Tuning a nanobody against a Holliday junction resolvase

The target, a Holliday junction resolvase from Lactobacillaceae: MFSFDIEPLAQARPRIAPRPYPHIYDPNNVKKYKEELHSLAVQKMKESGLKLFDGALFIKISFYRPIQKSVSKKEHARRSIGHVLPVKKPDLDNYIKSTLDALNGAIWTDDAIIVDMFTRKRYSEQPRIDVEVLEIG

The starting binder, a nanobody: QVQLAETGGGLVQPGGARTLSCAASESIAGFYFMGWYRQAPGKPRELVAEIMLDGSTTYGDSLKGRFTISRDNAANTVNLQMNNLAPEDTALYYCNALVKRRGELVQYWGQGTQVTVSS

Computed backbone of the complex, before any changes:
């Protein structure tokens, strides 16, 4: 199981730059998120003595987003214990997209080998991304 | 069809301990994960604990250190050891499992077992 102490960040719409030639790129915050998460994952794989997974995978990803400081003390407490679910943006699929992009070449060779996936988003006082990997083939 | 049967619920005094057990109707060896959720009236089900096929575990944020999930392959069960119980732990506790069947992921739920911590 990998736990990354990083606030989940959803994939944003790519931008188009005309120079030096037409190309597509991520906004700076998304780019920095992907670079940071990739580096964290490379480090955790090295510390665990693990090689990149290259067989068929089941993965489980839990996205723990921060609790907004603007909510009441009562609402903050309810969110911290899982009694309120995050039903507003960012969408779960955009969390998945940015995070799988970041973890390619860090945990697995290519996300094409992920054959089964279970994901969820939750509030937490400790924003993080938990990733669990089972090699099944 | 997988059937999950929870046992071990009941009335517990504050500070007490209790072990819940979940028995599956078939071998759990191939299940991707099994776990425990709980639900107080009028609230969504919240994660308590999960154990993966490889034995790795995950706990709900507020439950670390008091609850321990374990897997007993010989008994074909997943167990939840609960310590230092408080009235806030009063809930219906559900076992669940994620299993691959005919190329699809299927989530199964038990009927739940009530744990009541008296004030």
């Amino acid at each position: 199981m990998f736990s990354f102490d990083i606030e989940p960040l959803a994939q944003a719409r790519p931008r188009i730059a005309p120079r030096p030639y037409p190309h597509i790129y991520d906004p700076n915050n998304v780019k920095k998120y992907k670079e940071e998460l990739h580096s964290l994952a490379v480090q955790k794989m090295k510390e665990s003595g693990l090689k990149l997974f290259d067989g068929a995978l089941f993965i489980k990803i839990s996205f723990y987003r921060p609790i907004q400081k603007s909510v009441s003390k009562k609402e903050h407490a309810r969110r911290s214990i899982g009694h309120v679910l995050p039903v507003k943006k960012p969408d779960l699929d955009n969390y998945i997209k940015s995070t799988l992009d970041a973890l390619n070449g860090a945990i697995w060779t290519d996300d094409a080998i992920i054959v089964d996936m279970f994901t969820r988003k939750r509030y937490s006082e400790q924003p993080r991304i938990d990733v669990e990997v089972l090699e099944i083939g | 069809q997988v059937q999950l049967a929870e046992t071990g619920g009941g009335l517990v005094q504050p500070g007490g301990a209790r072990t819940l057990s979940c028995a599956a109707s078939e071998s759990i060896a191939g299940f991707y994960f099994m776990g425990w959720y709980r639900q107080a009236p009028g609230k969504p089900r919240e994660l308590v604990a999960e154990i993966m096929l490889d034995g790795s575990t995950t706990y709900g944020d507020s439950l670390k250190g008091r609850f321990t999930i374990s897997r007993d392959n010989a008994a074909n069960t997943v167990n939840l050891q609960m310590n230092n119980l408080a009235p806030e732990d009063t809930a219906l506790y559900y076992c669940n499992a994620l299993v691959k069947r005919r190329g699809e992921l299927v989530q199964y739920w038990g009927q739940g077992t009530q744990v009541t911590v008296s004030s």

The site lies mainly on the target's strands, where hydrophobic F58, F118, L134 and I136 sit among charged K60, D116, R120 and E132. Numbering is sequential along each chain, with no antibody scheme, and mutations are always in the binder. All structures and binding effects here are computed estimates that experiments would have to confirm.

Do F to M at position 33, D to E at position 54 and L to I at position 105 improve the fit to the target?

Result: No, predicted binding worsens. In CDR1, M33 keeps the target's K60 and F118 but loses its F58, perhaps for want of a flat ring. E54 still meets the target's L134, and I105 adds F58 to its D116 contact. The starting design remains the running best.

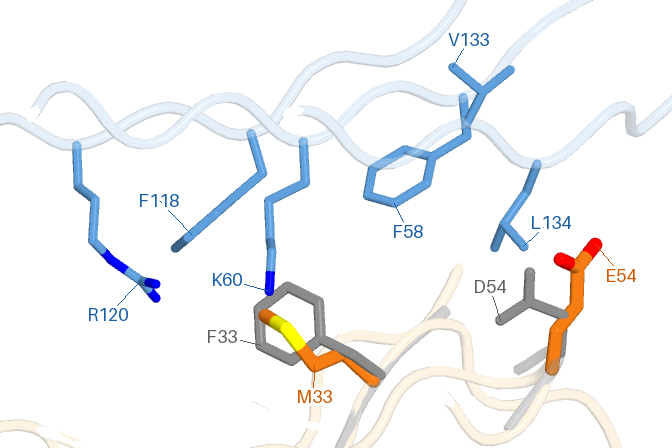
F to M at position 33 and D to E at position 54 near the target's F58, K60, F118 and L134, with old side chains gray, new ones orange and target residues blue. Only one of the repeated predictions is pictured each time, with dashes for its possible hydrogen bonds; the description keeps to bonds found in a majority of the models.

Do F to Q at position 33, D to W at position 54 and T to N at position 58 improve or worsen binding?

Result: They worsen it greatly in the prediction, and no reliable pose emerges. Polar Q33 may suit the target's F58 and F118 poorly, or W54 may crowd its L134, but the effects cannot be separated.

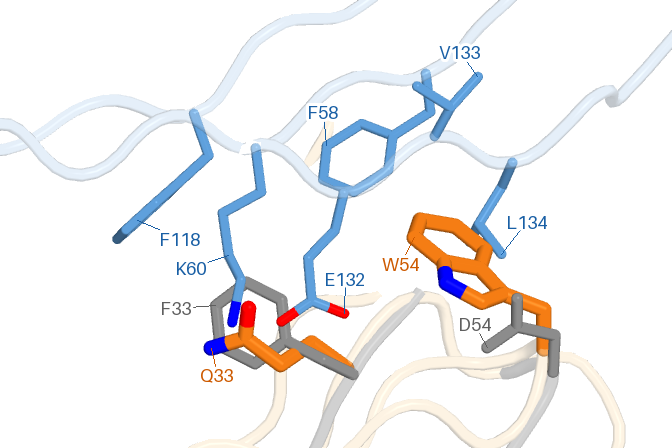
D to W at position 54 and F to Q at position 33, overlaid on the earlier pose near the target's F58, F118 and L134.

Is the version with L to I at position 98 a better binder than the running best?

Result: No, it is predicted to be far poorer. L98 in CDR3 rests on the target's F58 and F118, while the variant cannot be placed with confidence. Isoleucine is just as hydrophobic but branches nearer the backbone, so shape probably matters here.

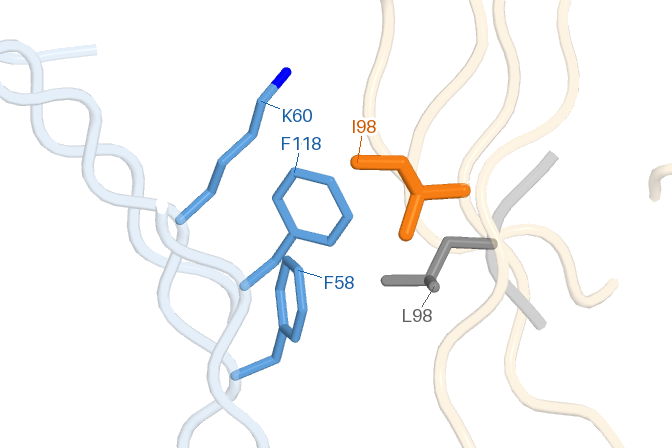
L to I at position 98 beside the target's F58, K60 and F118.

Do F to W at position 31, S to T at position 56 and E to A at position 104 improve complementarity?

Result: No, predicted binding is about unchanged. Positions 31 and 104 make no lasting contact before or after. In CDR2, T56 trades a hydrogen bond to the target's E132 for packing on its M1, suggesting that bond is replaceable. The running best stands.

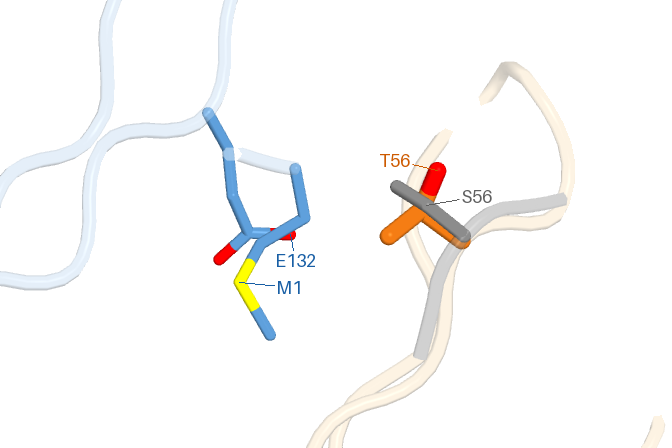
S to T at position 56 beside the target's M1 and E132.

What do Y to K at position 32, T to I at position 58 and L to I at position 105 do to binding?

Result: The computed effect looks neutral. K32 lies against the target's F58 and L134, giving up tyrosine's contacts with D116 and I136. I58 swaps a hydrogen bond to the target's E132 for packing on E132 and M1, and I105 gains F58 and F118. The whole pose shifts, so gains may offset losses. The mutations are not kept.

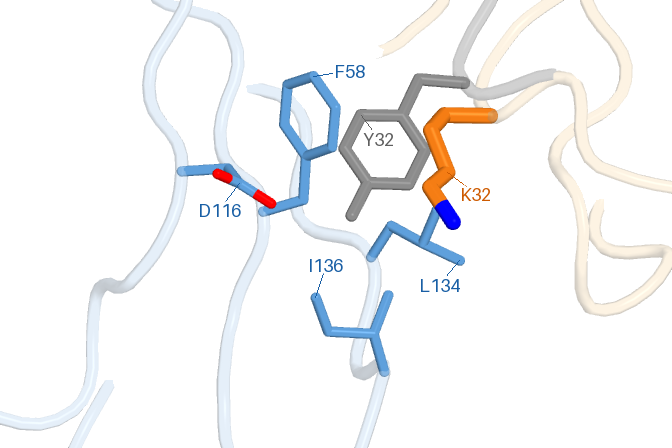
Y to K at position 32 near the target's F58, D116, L134 and I136.

Does S to E at position 56 make a better binder than the running best?

Result: No, a far poorer one is predicted. E56 loses the hydrogen bond to the target's E132 and only grazes M1. The threonine variant lost that bond without evident harm, so the likelier problem is bringing one negative charge near another.

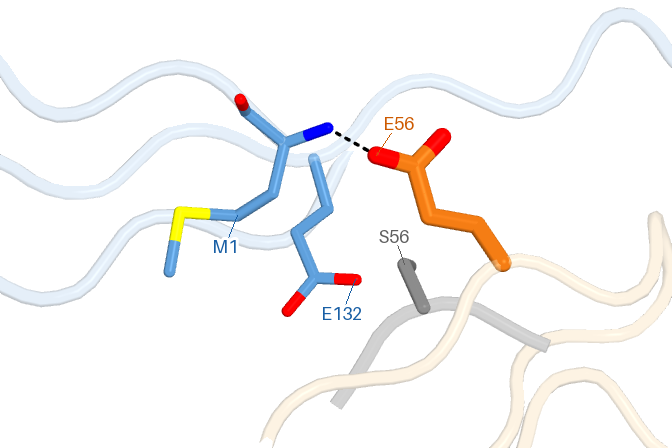
S to E at position 56 beside the target's M1 and E132.

Do L to W at position 53, D to E at position 54 and T to L at position 57 improve the interface?

Result: No, predicted binding falls sharply, with no dependable pose. The binder's L53 and D54 both lie against the target's L134, and enlarging them together may crowd CDR2.

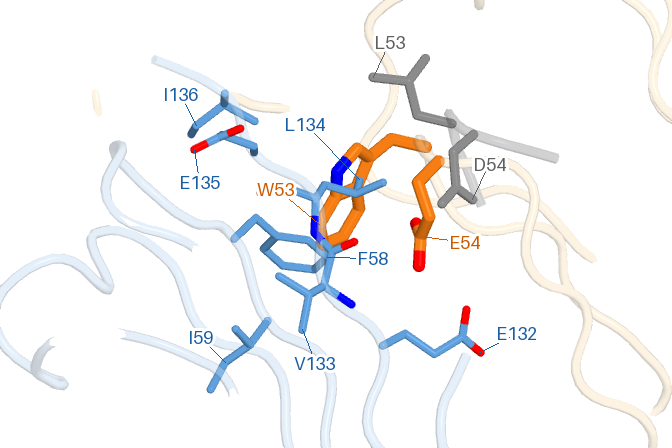
L to W at position 53 and D to E at position 54, overlaid on the earlier pose near the target's V133 and L134.

Do L to F at position 98 and R to D at position 102 help or hurt binding?

Result: They are predicted to help, and both enter the running best. F98 touches the target's F58 and F118 as leucine did, and its ring plausibly packs better against theirs. Position 102 has no steady contact either way, though a charge effect cannot be excluded.

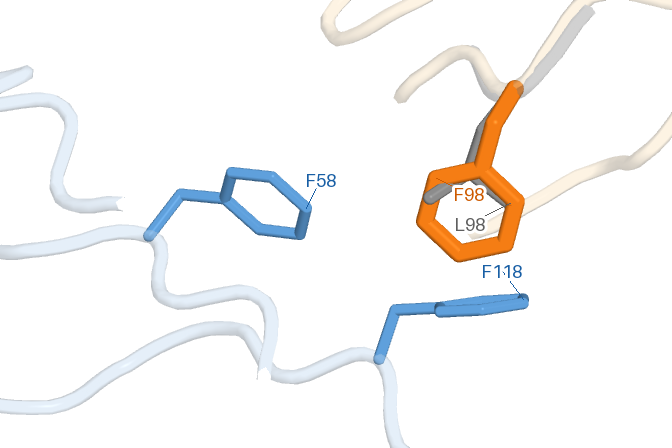
L to F at position 98 beside the target's F58 and F118.

Does the version with D to N at position 54 outperform the running best?

Result: Yes, it is the better binder in the model and is carried forward. N54 keeps the contact with the target's L134 and adds a hydrogen bond to the V133 backbone. An amide can donate such a bond where charged aspartate cannot, and a neutral group probably sits more easily beside leucine. The binder's framework E46 also gains a hydrogen bond to the target's H83.

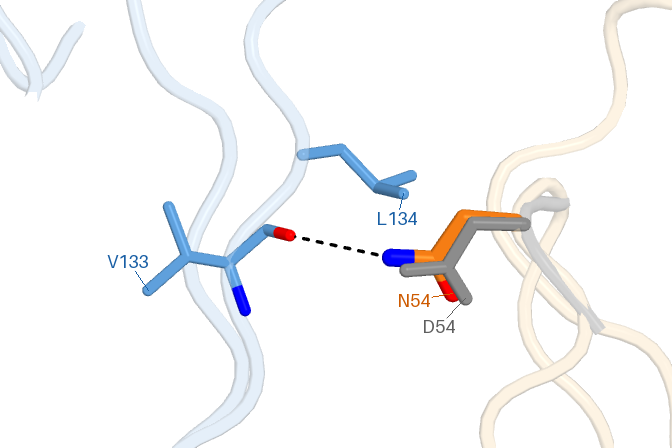
D to N at position 54 beside the target's V133 and L134.

Is the fit improved by Y to L at position 32, N to S at position 54 and F to L at position 98?

Result: No, predicted binding is much worse. Y32 spans the target's F58, D116, L134 and I136, whereas L32 reaches only F58. S54 loses the backbone bond to V133, while L98 keeps the same partners. These smaller side chains seem to thin the interface in several places.

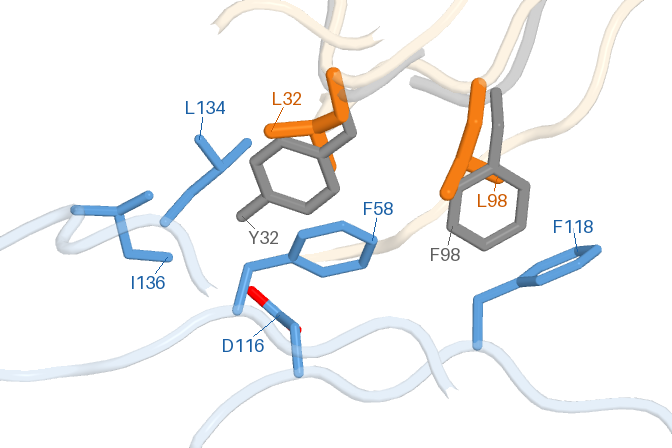
Y to L at position 32 and F to L at position 98 near the target's F58, D116 and F118.

Do E to D at position 50 and N to L at position 54 strengthen or weaken binding?

Result: They are expected to weaken it greatly. D50 in CDR2 retains the salt bridges to the target's K60 and R120 but sits close to the like charge of E132. L54 packs on the target's L134, yet its side chain cannot bond to V133. Either change could be responsible.

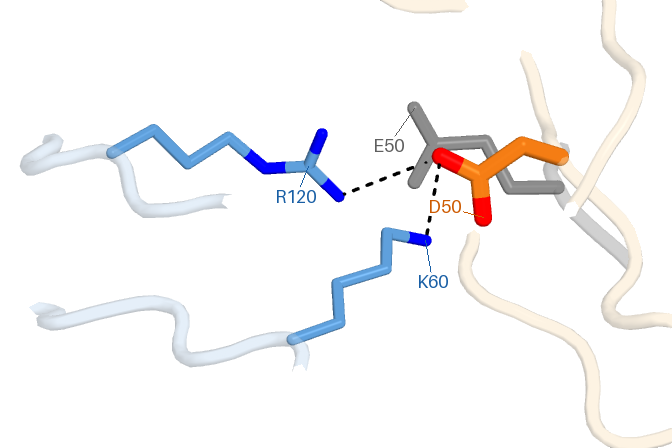
E to D at position 50 beside the target's K60 and R120.

Is the binder with G to N at position 30 better than the running best?

Result: No, they are predicted to be on par. This CDR1 position makes no persistent contact with either residue in place, and G30 stays.

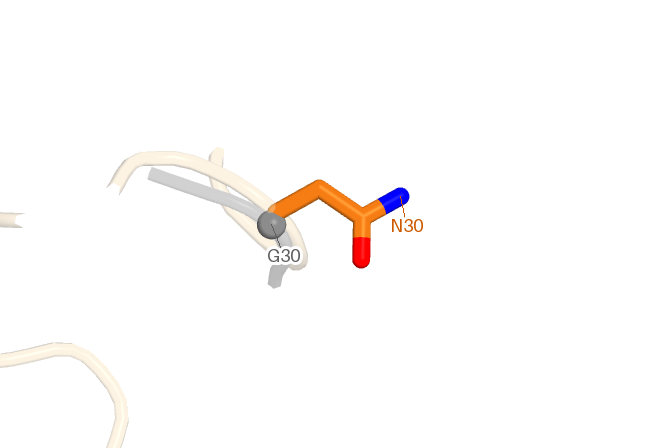
G to N at position 30, with no target residue near enough to draw.

Do L to R at position 53, T to Q at position 57 and T to L at position 58 improve complementarity?

Result: Yes, predicted binding improves, and all three join the running best. R53 still packs on the target's L134, and Q57 still skims M1 and E132. L58 gives up a hydrogen bond to the target's E132 and lightly brushes K60, S62, Y64, R120, D130 and E132. It may fill space that threonine leaves open, but the contacts do not clearly explain the gain.

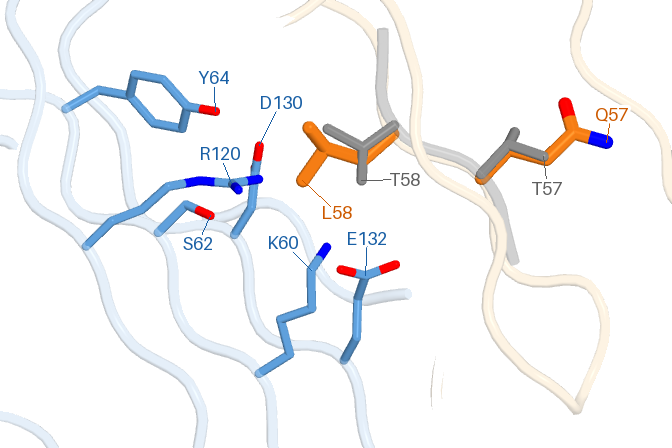
T to L at position 58 and T to Q at position 57 near the target's K60, Y64, R120 and E132.

How do Y to H at position 32 and R to N at position 53 affect binding?

Result: They worsen it in the model. H32 preserves the hydrogen bond to the target's D116 and the packing on F58 and I136, but no longer reaches L134. N53 still touches L134. The smaller ring or the lost positive charge could account for the decline.

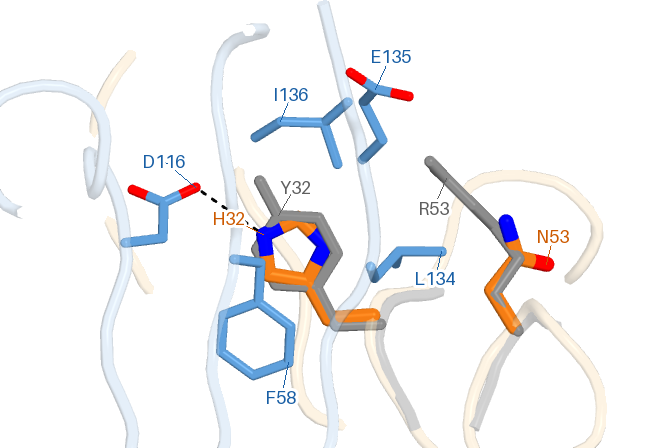
Y to H at position 32 and R to N at position 53 near the target's F58, D116, L134 and I136.

Do E to W at position 50, M to E at position 52 and K to Y at position 100 yield a better binder?

Result: No, the prediction is far poorer and gives no trustworthy pose. The mutations remove the charges that pair with the target's K60, R120 and D116, and put an acid where methionine meets its F58 and E132. Any of these could be costly.

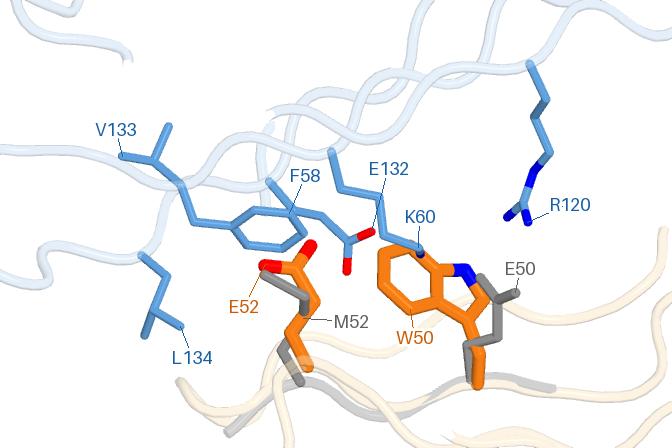
E to W at position 50 and M to E at position 52, overlaid on the earlier pose near the target's K60, R120 and E132.

Do Y to I at position 32, R to Y at position 53 and S to F at position 56 improve the fit?

Result: No, computed binding worsens greatly, and the pose is uncertain. Isoleucine lacks the hydroxyl for bonding to the target's D116, and the new rings may be too bulky beside its L134 and E132.

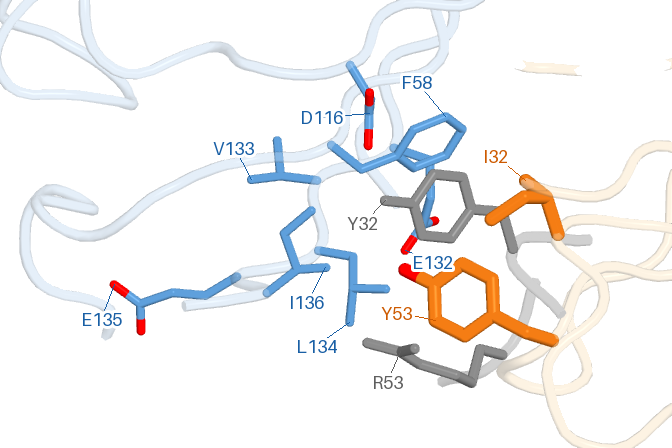
Y to I at position 32 and R to Y at position 53 near the target's F58, D116 and L134.

Does Y to N at position 32 improve or worsen binding?

Result: It worsens predicted binding greatly. N32 touches only the target's F58, losing D116, L134 and I136, and the binder's F98 also loses contact with F58. This lone mutation suggests that, in this pose, a short polar side chain cannot replace tyrosine's reach.

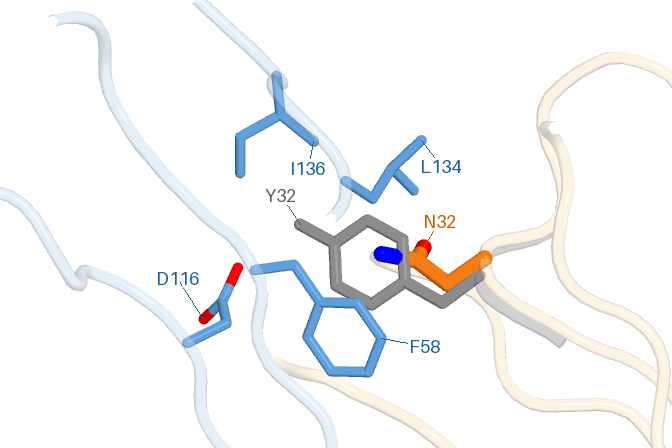
Y to N at position 32 near the target's F58, D116, L134 and I136.

Do Y to K at position 32, L to F at position 58 and L to F at position 105 beat the running best?

Result: No, the variant is predicted to be far poorer, without a credible pose. K32 was tolerated earlier in a different background, so the cause may lie with the new rings, one near the target's K60 and R120 and the other near its D116.

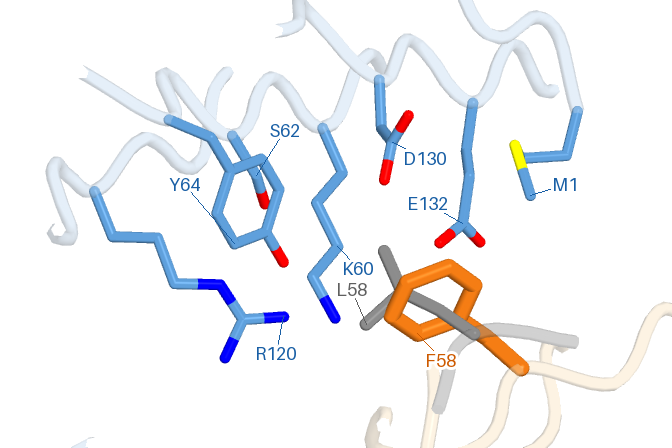
L to F at position 58 near the target's K60, Y64, R120 and E132.

The best design overall, predicted to bind far better than the start and with a confidently modelled interface, carries R53, N54, Q57, L58, F98 and D102: QVQLAETGGGLVQPGGARTLSCAASESIAGFYFMGWYRQAPGKPRELVAEIMRNGSQLYGDSLKGRFTISRDNAANTVNLQMNNLAPEDTALYYCNAFVKRDGELVQYWGQGTQVTVSS

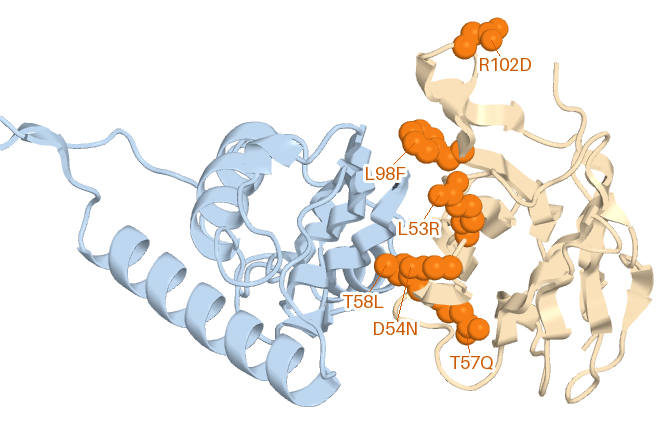
The final complex, with the target pale blue, the binder pale orange and side chains that differ from the start as orange spheres.

The predictions favor a binder that covers the target's F58 and F118 with aromatic F33 and F98, while Y32 reaches across to L134 and I136 and hydrogen-bonds to D116. They favor neutral N54 bonding to the target's V133 backbone, and a small, uncharged residue at position 56 beside its E132. The final design also keeps M52 against the target's F58 and pairs opposite charges: binder E50 with target K60 and R120, K100 with D116, and D61 with R128. R53, Q57 and L58 are supported only as a group.

The clearest things to avoid, by these predictions, are isoleucine at position 98, glutamate at position 56 and asparagine at position 32. Variants that add large rings to CDR2 also fare badly, though always alongside other mutations.